User: The target is a HigA2-like helix-turn-helix domain-containing protein from an unclassified Caudoviricetes virus, possibly just one domain of it. The binder is a nanobody, numbered sequentially along its chain.

Target sequence: MLKNDLVQFYKDLVEQNDMTYKELSDLAGLSQSQIANILKNDAKLVSIDKMESGLNKMGFGLQTTPYELGE

Starting nanobody: QVQLQESGGGLVQPGGSLRLSCAASGSGFKILGSGWYRQVPGKERELVATINSFGLTMFADSARGRFTISRGNAKNTVYLQMNNLKPEDTAVYYCWSLIDRTGIILTWGQGTQVTVSS

Co-folded model of the target and the binder:
């Protein structure tokens, strides 16, 4: 996935559920500073792999095929 | 609407064990992940353990090595096995589930009391 798509997905989870940063941090297995960076700074300091790992820990299946890299 | 019901709490002596259960009721949903938080009155809730639909688990440092988390055969029930319980484990334990139904919804149970006291 593109990084901007992942950022929006995390933002949508927060907005739909009124999640606190701590709750998202706990569920995704990311630090609260990483969550703040994703939500406030477009994930400039958090890798795509880290963001995908966080969603996978929450139970989302992600597609990481080569065709997504060639957008 | 999905509802979560906890059970298995109670009074236990230090060093004892309890198994908590959390059952999801309703239809037309998929559980992406589940787990447990606990709360001591006057303090923030803290994560205890998570398990996702792929079987991946995470534990808080306070629980690691003493607690295990698993899903039932039907996958609508999650269990928290708590061993070697300590007085500081005394809290209300809340189960939660992240559910895919008509959107992604984080749902909480009503809580079950665990008391560890001699």
């Amino acid at each position: 996935m593109l990084k901007n798509d992942l950022v929006q997905f995390y933002k949508d989870l927060v907005e739909q559920n009124d999640m606190t940063y701590k709750e998202l941090s706990d569920l995704a297995g990311l630090s609260q500073s990483q969550i703040a960076n994703i939500l406030k700074n477009d994930a400039k300091l958090v890798s795509i792999d880290k963001m995908e790992s966080g969603l996978n820990k929450m139970g989302f299946g992600l597609q990481t095929t080569p065709y997504e890299l060639g957008e | 609407q999905v509802q979560l019901q906890e059970s298995g709490g109670g009074l236990v002596q230090p060093g004892g064990s309890l198994r908590l259960s959390c059952a999801a009721s309703g239809s037309g949903f998929k559980i992406l992940g589940s787990g447990w938080y606990r709360q001591v009155p006057g303090k923030e809730r803290e994560l205890v353990a998570t398990i996702n639909s792929f079987g991946l688990t995470m534990f808080a440092d306070s629980a690691r090595g003493r607690f295990t988390i698993s899903r039932g055969n039907a996958k609508n029930t999650v269990y928290l096995q708590m061993n070697n319980l300590k007085p500081e484990d005394t809290a209300v334990y809340y189960c939660w589930s992240l559910i895919d139904r008509t959107g992604i919804i984080l749902t909480w149970g009503q809580g079950t009391q665990v008391t560890v006291s001699s």

Where is the site?

Advisor: It spans the target's helical residues around L13–N17, K22–A28 and N56–M58, plus loop residues including M19 and G59–G61. All structures and outcomes here come from computational prediction of the interface, not from measurement.

User: Each trial alters the template, meaning the best design so far. The binder's L106, in CDR3, lies against target N17 and M19 and makes a backbone hydrogen bond to N17. What happens to binding with L106F?

Advisor: Predicted binding is roughly unchanged, so the template stays. The ring keeps those contacts and reaches target L27, while binder W108 meets target E23. The extra contact apparently adds little.

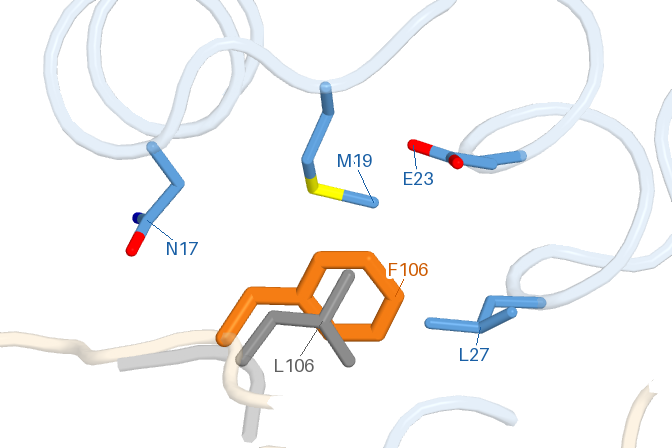
L106F beside target N17, M19, E23 and L27, with the old side chain gray, the new one orange and target residues blue. Dashes in these pictures mark polar contacts in a single prediction; the text counts only contacts that most of the models share.

User: The binder's L32, in CDR1, rests on target G59 and F60. Is the L32D variant a stronger binder than the template?

Advisor: No, it is predicted to be far weaker and is dropped. No reliable binding pose emerges. Burying a carboxylate against this nonpolar patch probably costs it water without supplying a partner.

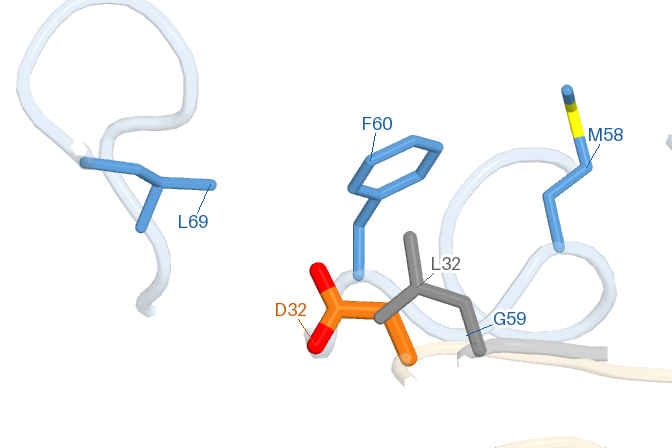
L32D with target M58, G59, F60 and L69.

User: In CDR2, the binder's N52 hydrogen-bonds to the backbone of target N56 and K57 and touches K57 and G59. Would N52Y be expected to raise or lower binding?

Advisor: Lower it sharply, most likely, so N52 stays. The variant has no dependable placement on the target. Tyrosine is probably too bulky here and cannot reproduce the short amide's backbone bonds.

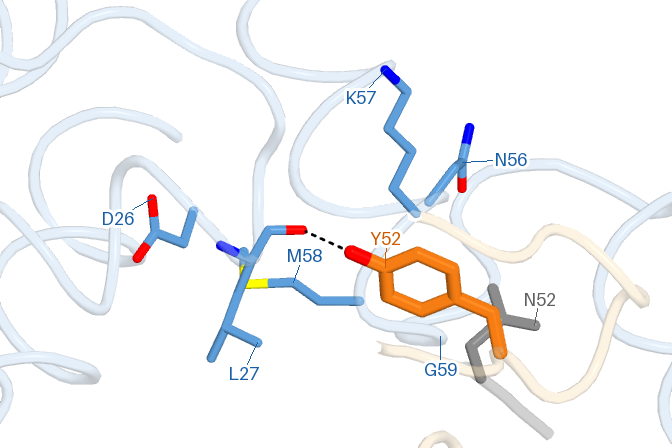
N52Y with target D26, L27 and N56–G59.

User: Binder L98, in CDR3, sits against target M58 and F60, and binder L106 against N17 and M19. If a variant with L98N and L106P were built, would it beat the template?

Advisor: Probably not; it is predicted to fall short, and neither change is kept. The nanobody docks differently, with N98 only grazing target N56 and G59–G61, and P106 lying on Q63. Asparagine gives up hydrophobic surface and proline has no backbone NH to donate, so either could be responsible.

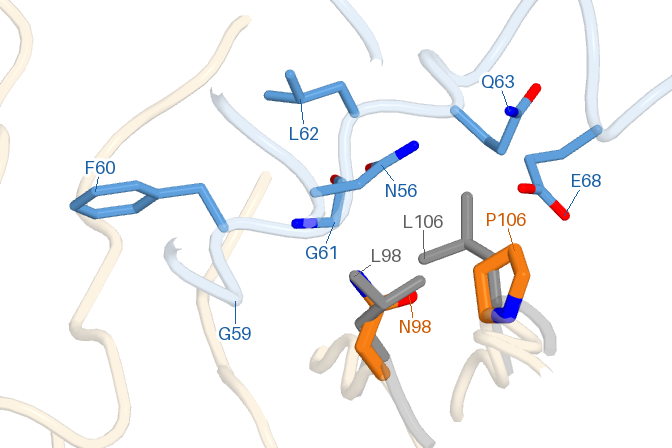
L98N and L106P near target N56, G59–Q63 and E68, with the old binder laid onto the new pose.

User: The binder's L56, in CDR2, only brushes target N56. I claim the L56D variant and the template bind about equally. True or false?

Advisor: False; the variant is predicted to bind better and becomes the template. D56 also just brushes N56, while binder R45 loses a backbone hydrogen bond to target K22 and binder N52 loses touch with G59. These contacts don't explain the gain.

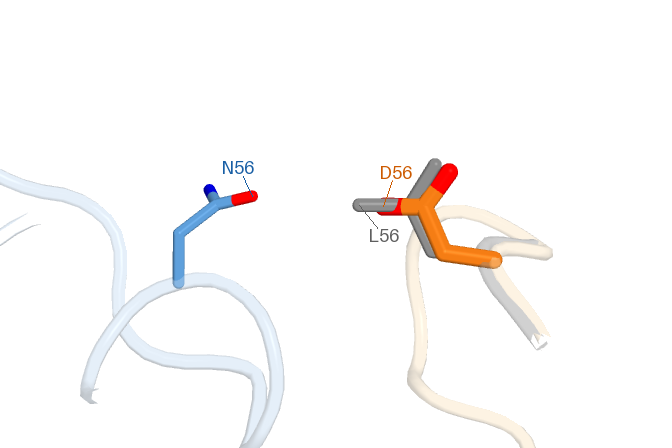
L56D beside target N56.

User: Binder L106 still meets target N17 and M19. What happens if we go with L106W?

Advisor: Predicted binding improves, and W106 joins D56 in the template. It keeps the backbone bond and packing and extends to target E23 and L27. The broad indole probably covers this surface more fully than leucine or phenylalanine can.

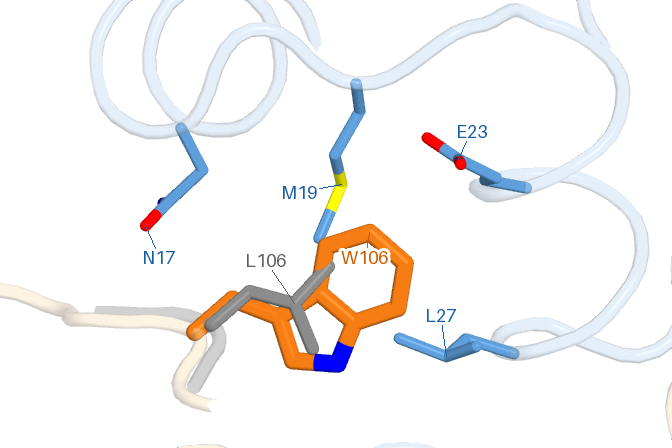
L106W with target N17, M19, E23 and L27.

User: Binder F54, in CDR2, covers target N56, G59 and F60, and binder W96, in CDR3, leans on L27. Does combining F54L and W96R give a stronger binder?

Advisor: No, a much weaker one in the prediction, with no credible pose, so both are discarded. Putting a charge against target L27 is a plausible cause, but losing the ring at binder position 54 may also matter.

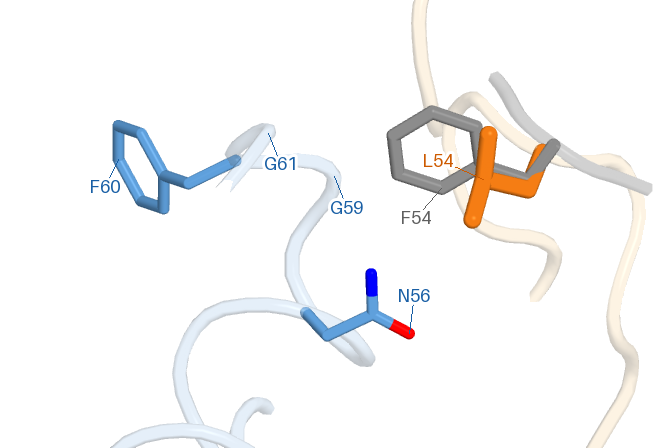
F54L near target N56 and G59–G61, with the variant laid onto the earlier design's pose.

User: Take binder F54 again, on target N56, G59 and F60, along with binder W106, on N17, M19, E23 and L27. Would F54H plus W106Y raise or lower binding?

Advisor: Lower it, the prediction says, so the template holds. H54 hydrogen-bonds to target N56 and the F60 backbone and packs against N56 and G59, but no longer F60. Binder S53 gains a bond to the G59 backbone, and Y106 keeps tryptophan's partners. The new polar bonds may not repay the smaller nonpolar surface, though the two changes can't be separated.

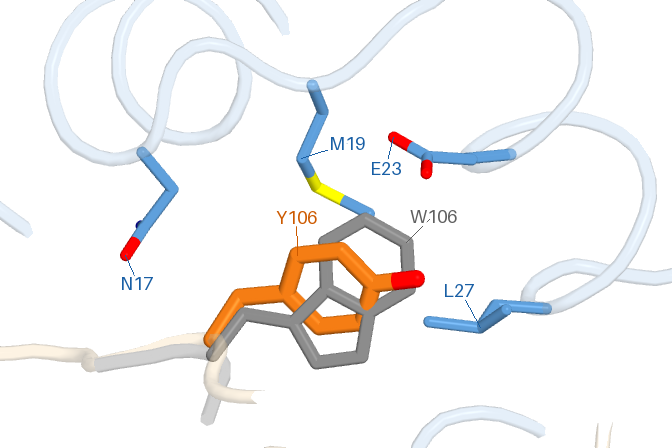
W106Y with target N17, M19, E23 and L27.

User: In CDR3, binder I104 touches target L13 and F60, and its backbone hydrogen-bonds to N17. Would an I104T variant beat the template?

Advisor: Probably not; they are predicted to be even, and I104 remains. Threonine preserves all those contacts, perhaps because it is also beta-branched and the hydrogen bond belongs to the main chain.

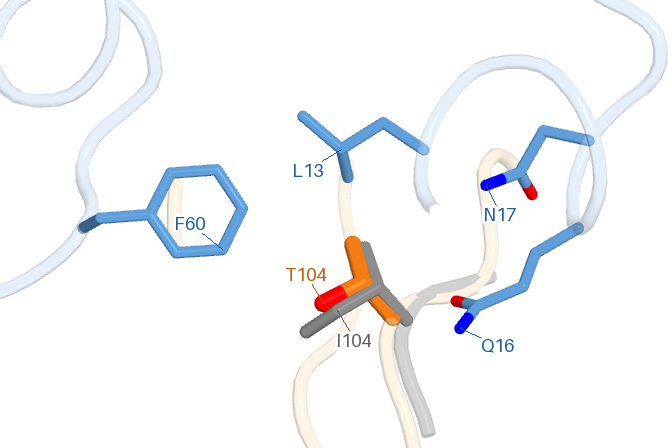
I104T with target L13, Q16, N17 and F60.

User: Binder G33, in CDR1, hardly reaches target M58, and binder T102, in CDR3, has no consistent contact. True or false: a variant with G33S and T102G binds about as well as the template.

Advisor: False; it binds better in the prediction, and both changes carry forward. S33 nestles against target M58 and hydrogen-bonds to its backbone, while G102 makes no lasting contact. Serine may fill a small gap, but glycine could also relax CDR3, so the credit stays with the pair.

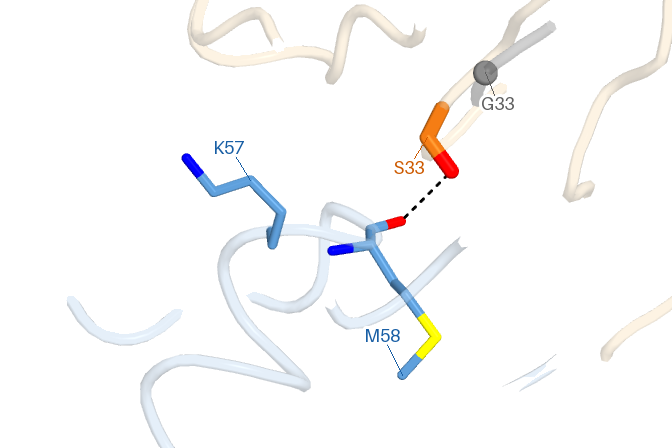
G33S beside target K57 and M58.

User: The binder's G103, in CDR3, has no regular partner on the target. What does G103R do to binding?

Advisor: Nothing much is predicted, and it isn't adopted. The arginine only skims target Q16 and probably stays mostly in solvent.

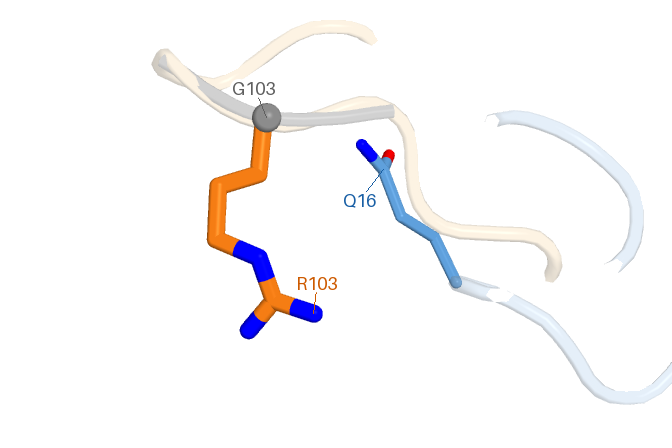
G103R beside target Q16.

User: Back at binder L32, on target G59 and F60, is L32F stronger than the template?

Advisor: No, they are computed to be equivalent, so leucine stays. F32 touches the same residues, while binder Y37 and L98 pick up target L27 and binder I104 picks up F9. Given the aspartate result, nonpolar character seems to matter more here than exact shape.

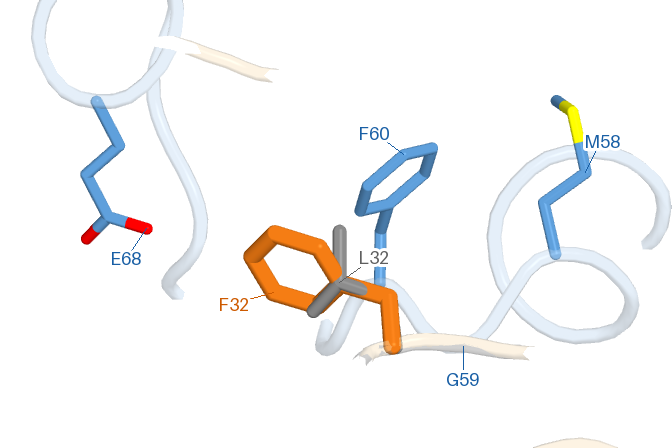
L32F with target M58, G59, F60 and E68.

User: Binder F54 still lies over target N56, G59 and F60. Would F54W alone raise or lower binding?

Advisor: Neither; predicted binding is about level, and F54 is retained. Tryptophan additionally reaches target G61, but binder N52 loses its packing and backbone bond with K57. The gain and loss may cancel.

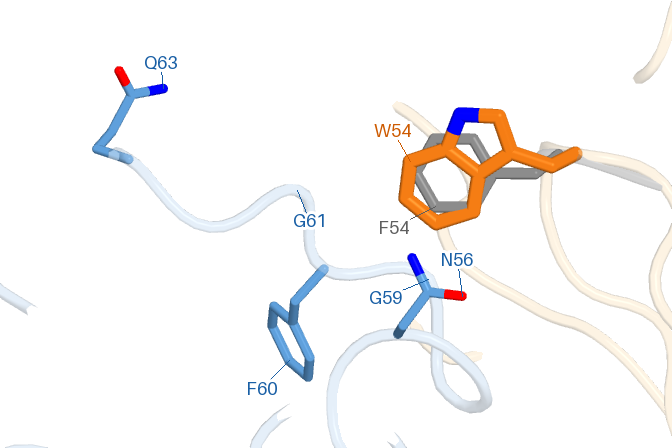
F54W with target N56, G59–G61 and Q63.

User: Binder D100, in CDR3, makes no stable contact with the target. If D100E were built, would it beat the template?

Advisor: Probably not; the prediction is a tie, so D100 stays. The longer side chain reaches target L69, but a leucine offers its charge no partner, which may be why little comes of it.

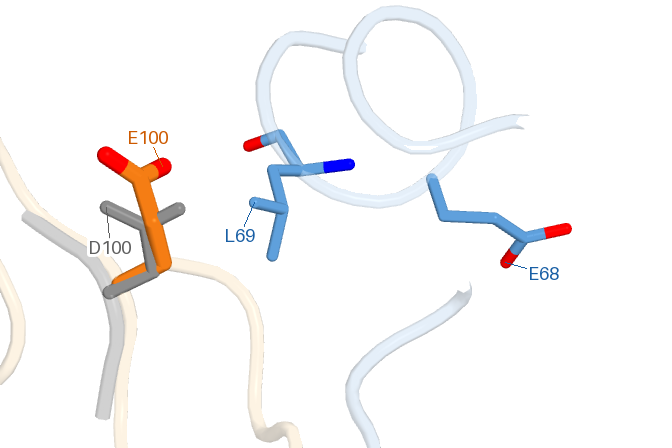
D100E near target E68 and L69.

User: Binder S33 touches target M58 and bonds to its backbone, and binder F54 covers N56, G59 and F60. I claim that S33A with F54A leaves binding about the same. True or false?

Advisor: False; predicted binding is worse, and the pair is rejected. A33 still touches target M58 but lacks the hydrogen bond, A54 has no sustained contact, and binder N52 lets go of K57. Losing the hydroxyl, the ring or both could account for it.

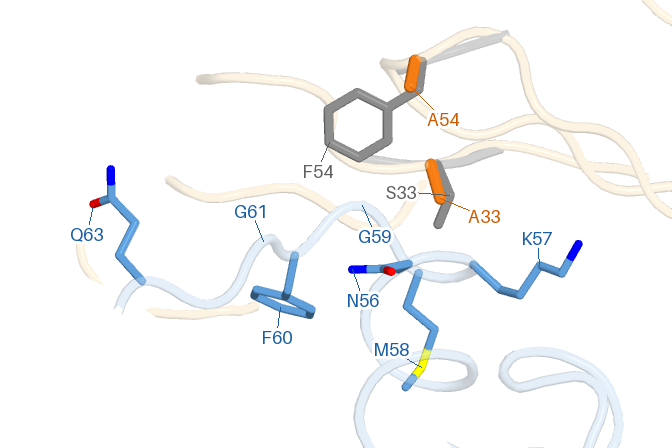
S33A and F54A with target N56–G61 and Q63.

User: Binder K30, in CDR1, grazes target E68, and the binder's own M58, in CDR2, lies against target G29 and K57. What happens with K30S and M58D?

Advisor: Predicted binding hardly moves, so the template stands. S30 has no persistent contact. D58 leaves target G29 but packs against K57 and forms a salt bridge with it, while binder N52 stops packing there. The ion pair may simply offset the lost packing.

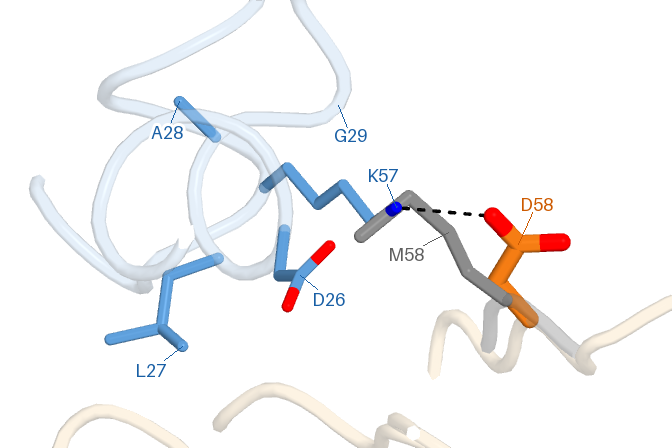
M58D with target D26–G29 and K57.

User: Binder S33 bonds to the backbone of target M58, and binder N52 to that of N56 and K57. Is a variant with S33R and N52R stronger?

Advisor: No, it is predicted to be far weaker, with no trustworthy pose, and is set aside. Long cationic side chains probably crowd the target's backbone and may repel its K57, though either arginine could be the cause.

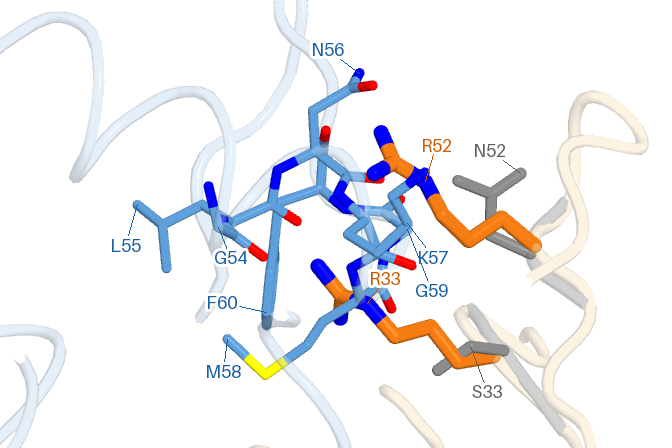
S33R and N52R near target G54–F60, with the variant laid onto the earlier design's pose.

User: Which design is best overall?

Advisor: The one carrying G33S, L56D, T102G and L106W. It is predicted to bind far better than the start, and its interface is modelled with confidence.

Its sequence: QVQLQESGGGLVQPGGSLRLSCAASGSGFKILSSGWYRQVPGKERELVATINSFGDTMFADSARGRFTISRGNAKNTVYLQMNNLKPEDTAVYYCWSLIDRGGIIWTWGQGTQVTVSS

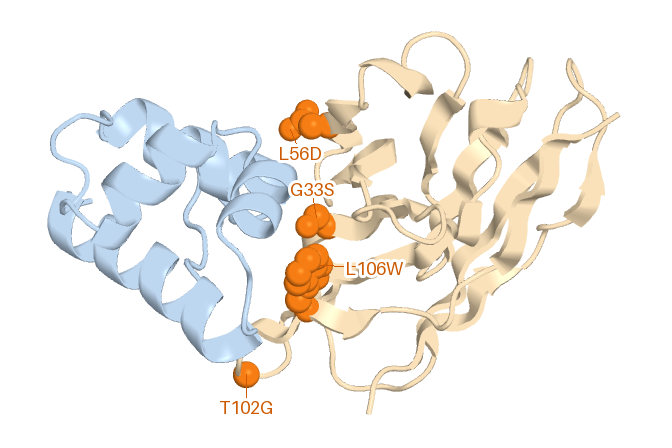
The final complex, with the target pale blue, the binder pale orange and side chains that differ from the start as orange spheres.

User: What does this target want from a binder?

Advisor: The predictions favor nonpolar cover around target M58–F60: leucine or phenylalanine at binder 32, phenylalanine or tryptophan at 54, and L98 alongside. At the exposed backbone of target N56–M58, they favor short polar side chains, with binder N52 and S33, the latter gained together with G102. Binder D56 is also favored, for reasons the contacts leave open.

Across target N17, M19, E23 and L27, tryptophan does best at binder 106. It and binder 104, which accepts isoleucine or threonine, make backbone bonds to N17. Binder Y37 and L47 hold target D26, though neither is varied, and binder W96 covers L27.

The predictions argue against aspartate at binder 32 and bulk at 52. From paired changes only, they also caution against arginine at 33 or 96, smaller side chains at 54, asparagine at 98 and proline at 106. Reaching for peripheral contacts from binder 100 or 103 brings no predicted gain.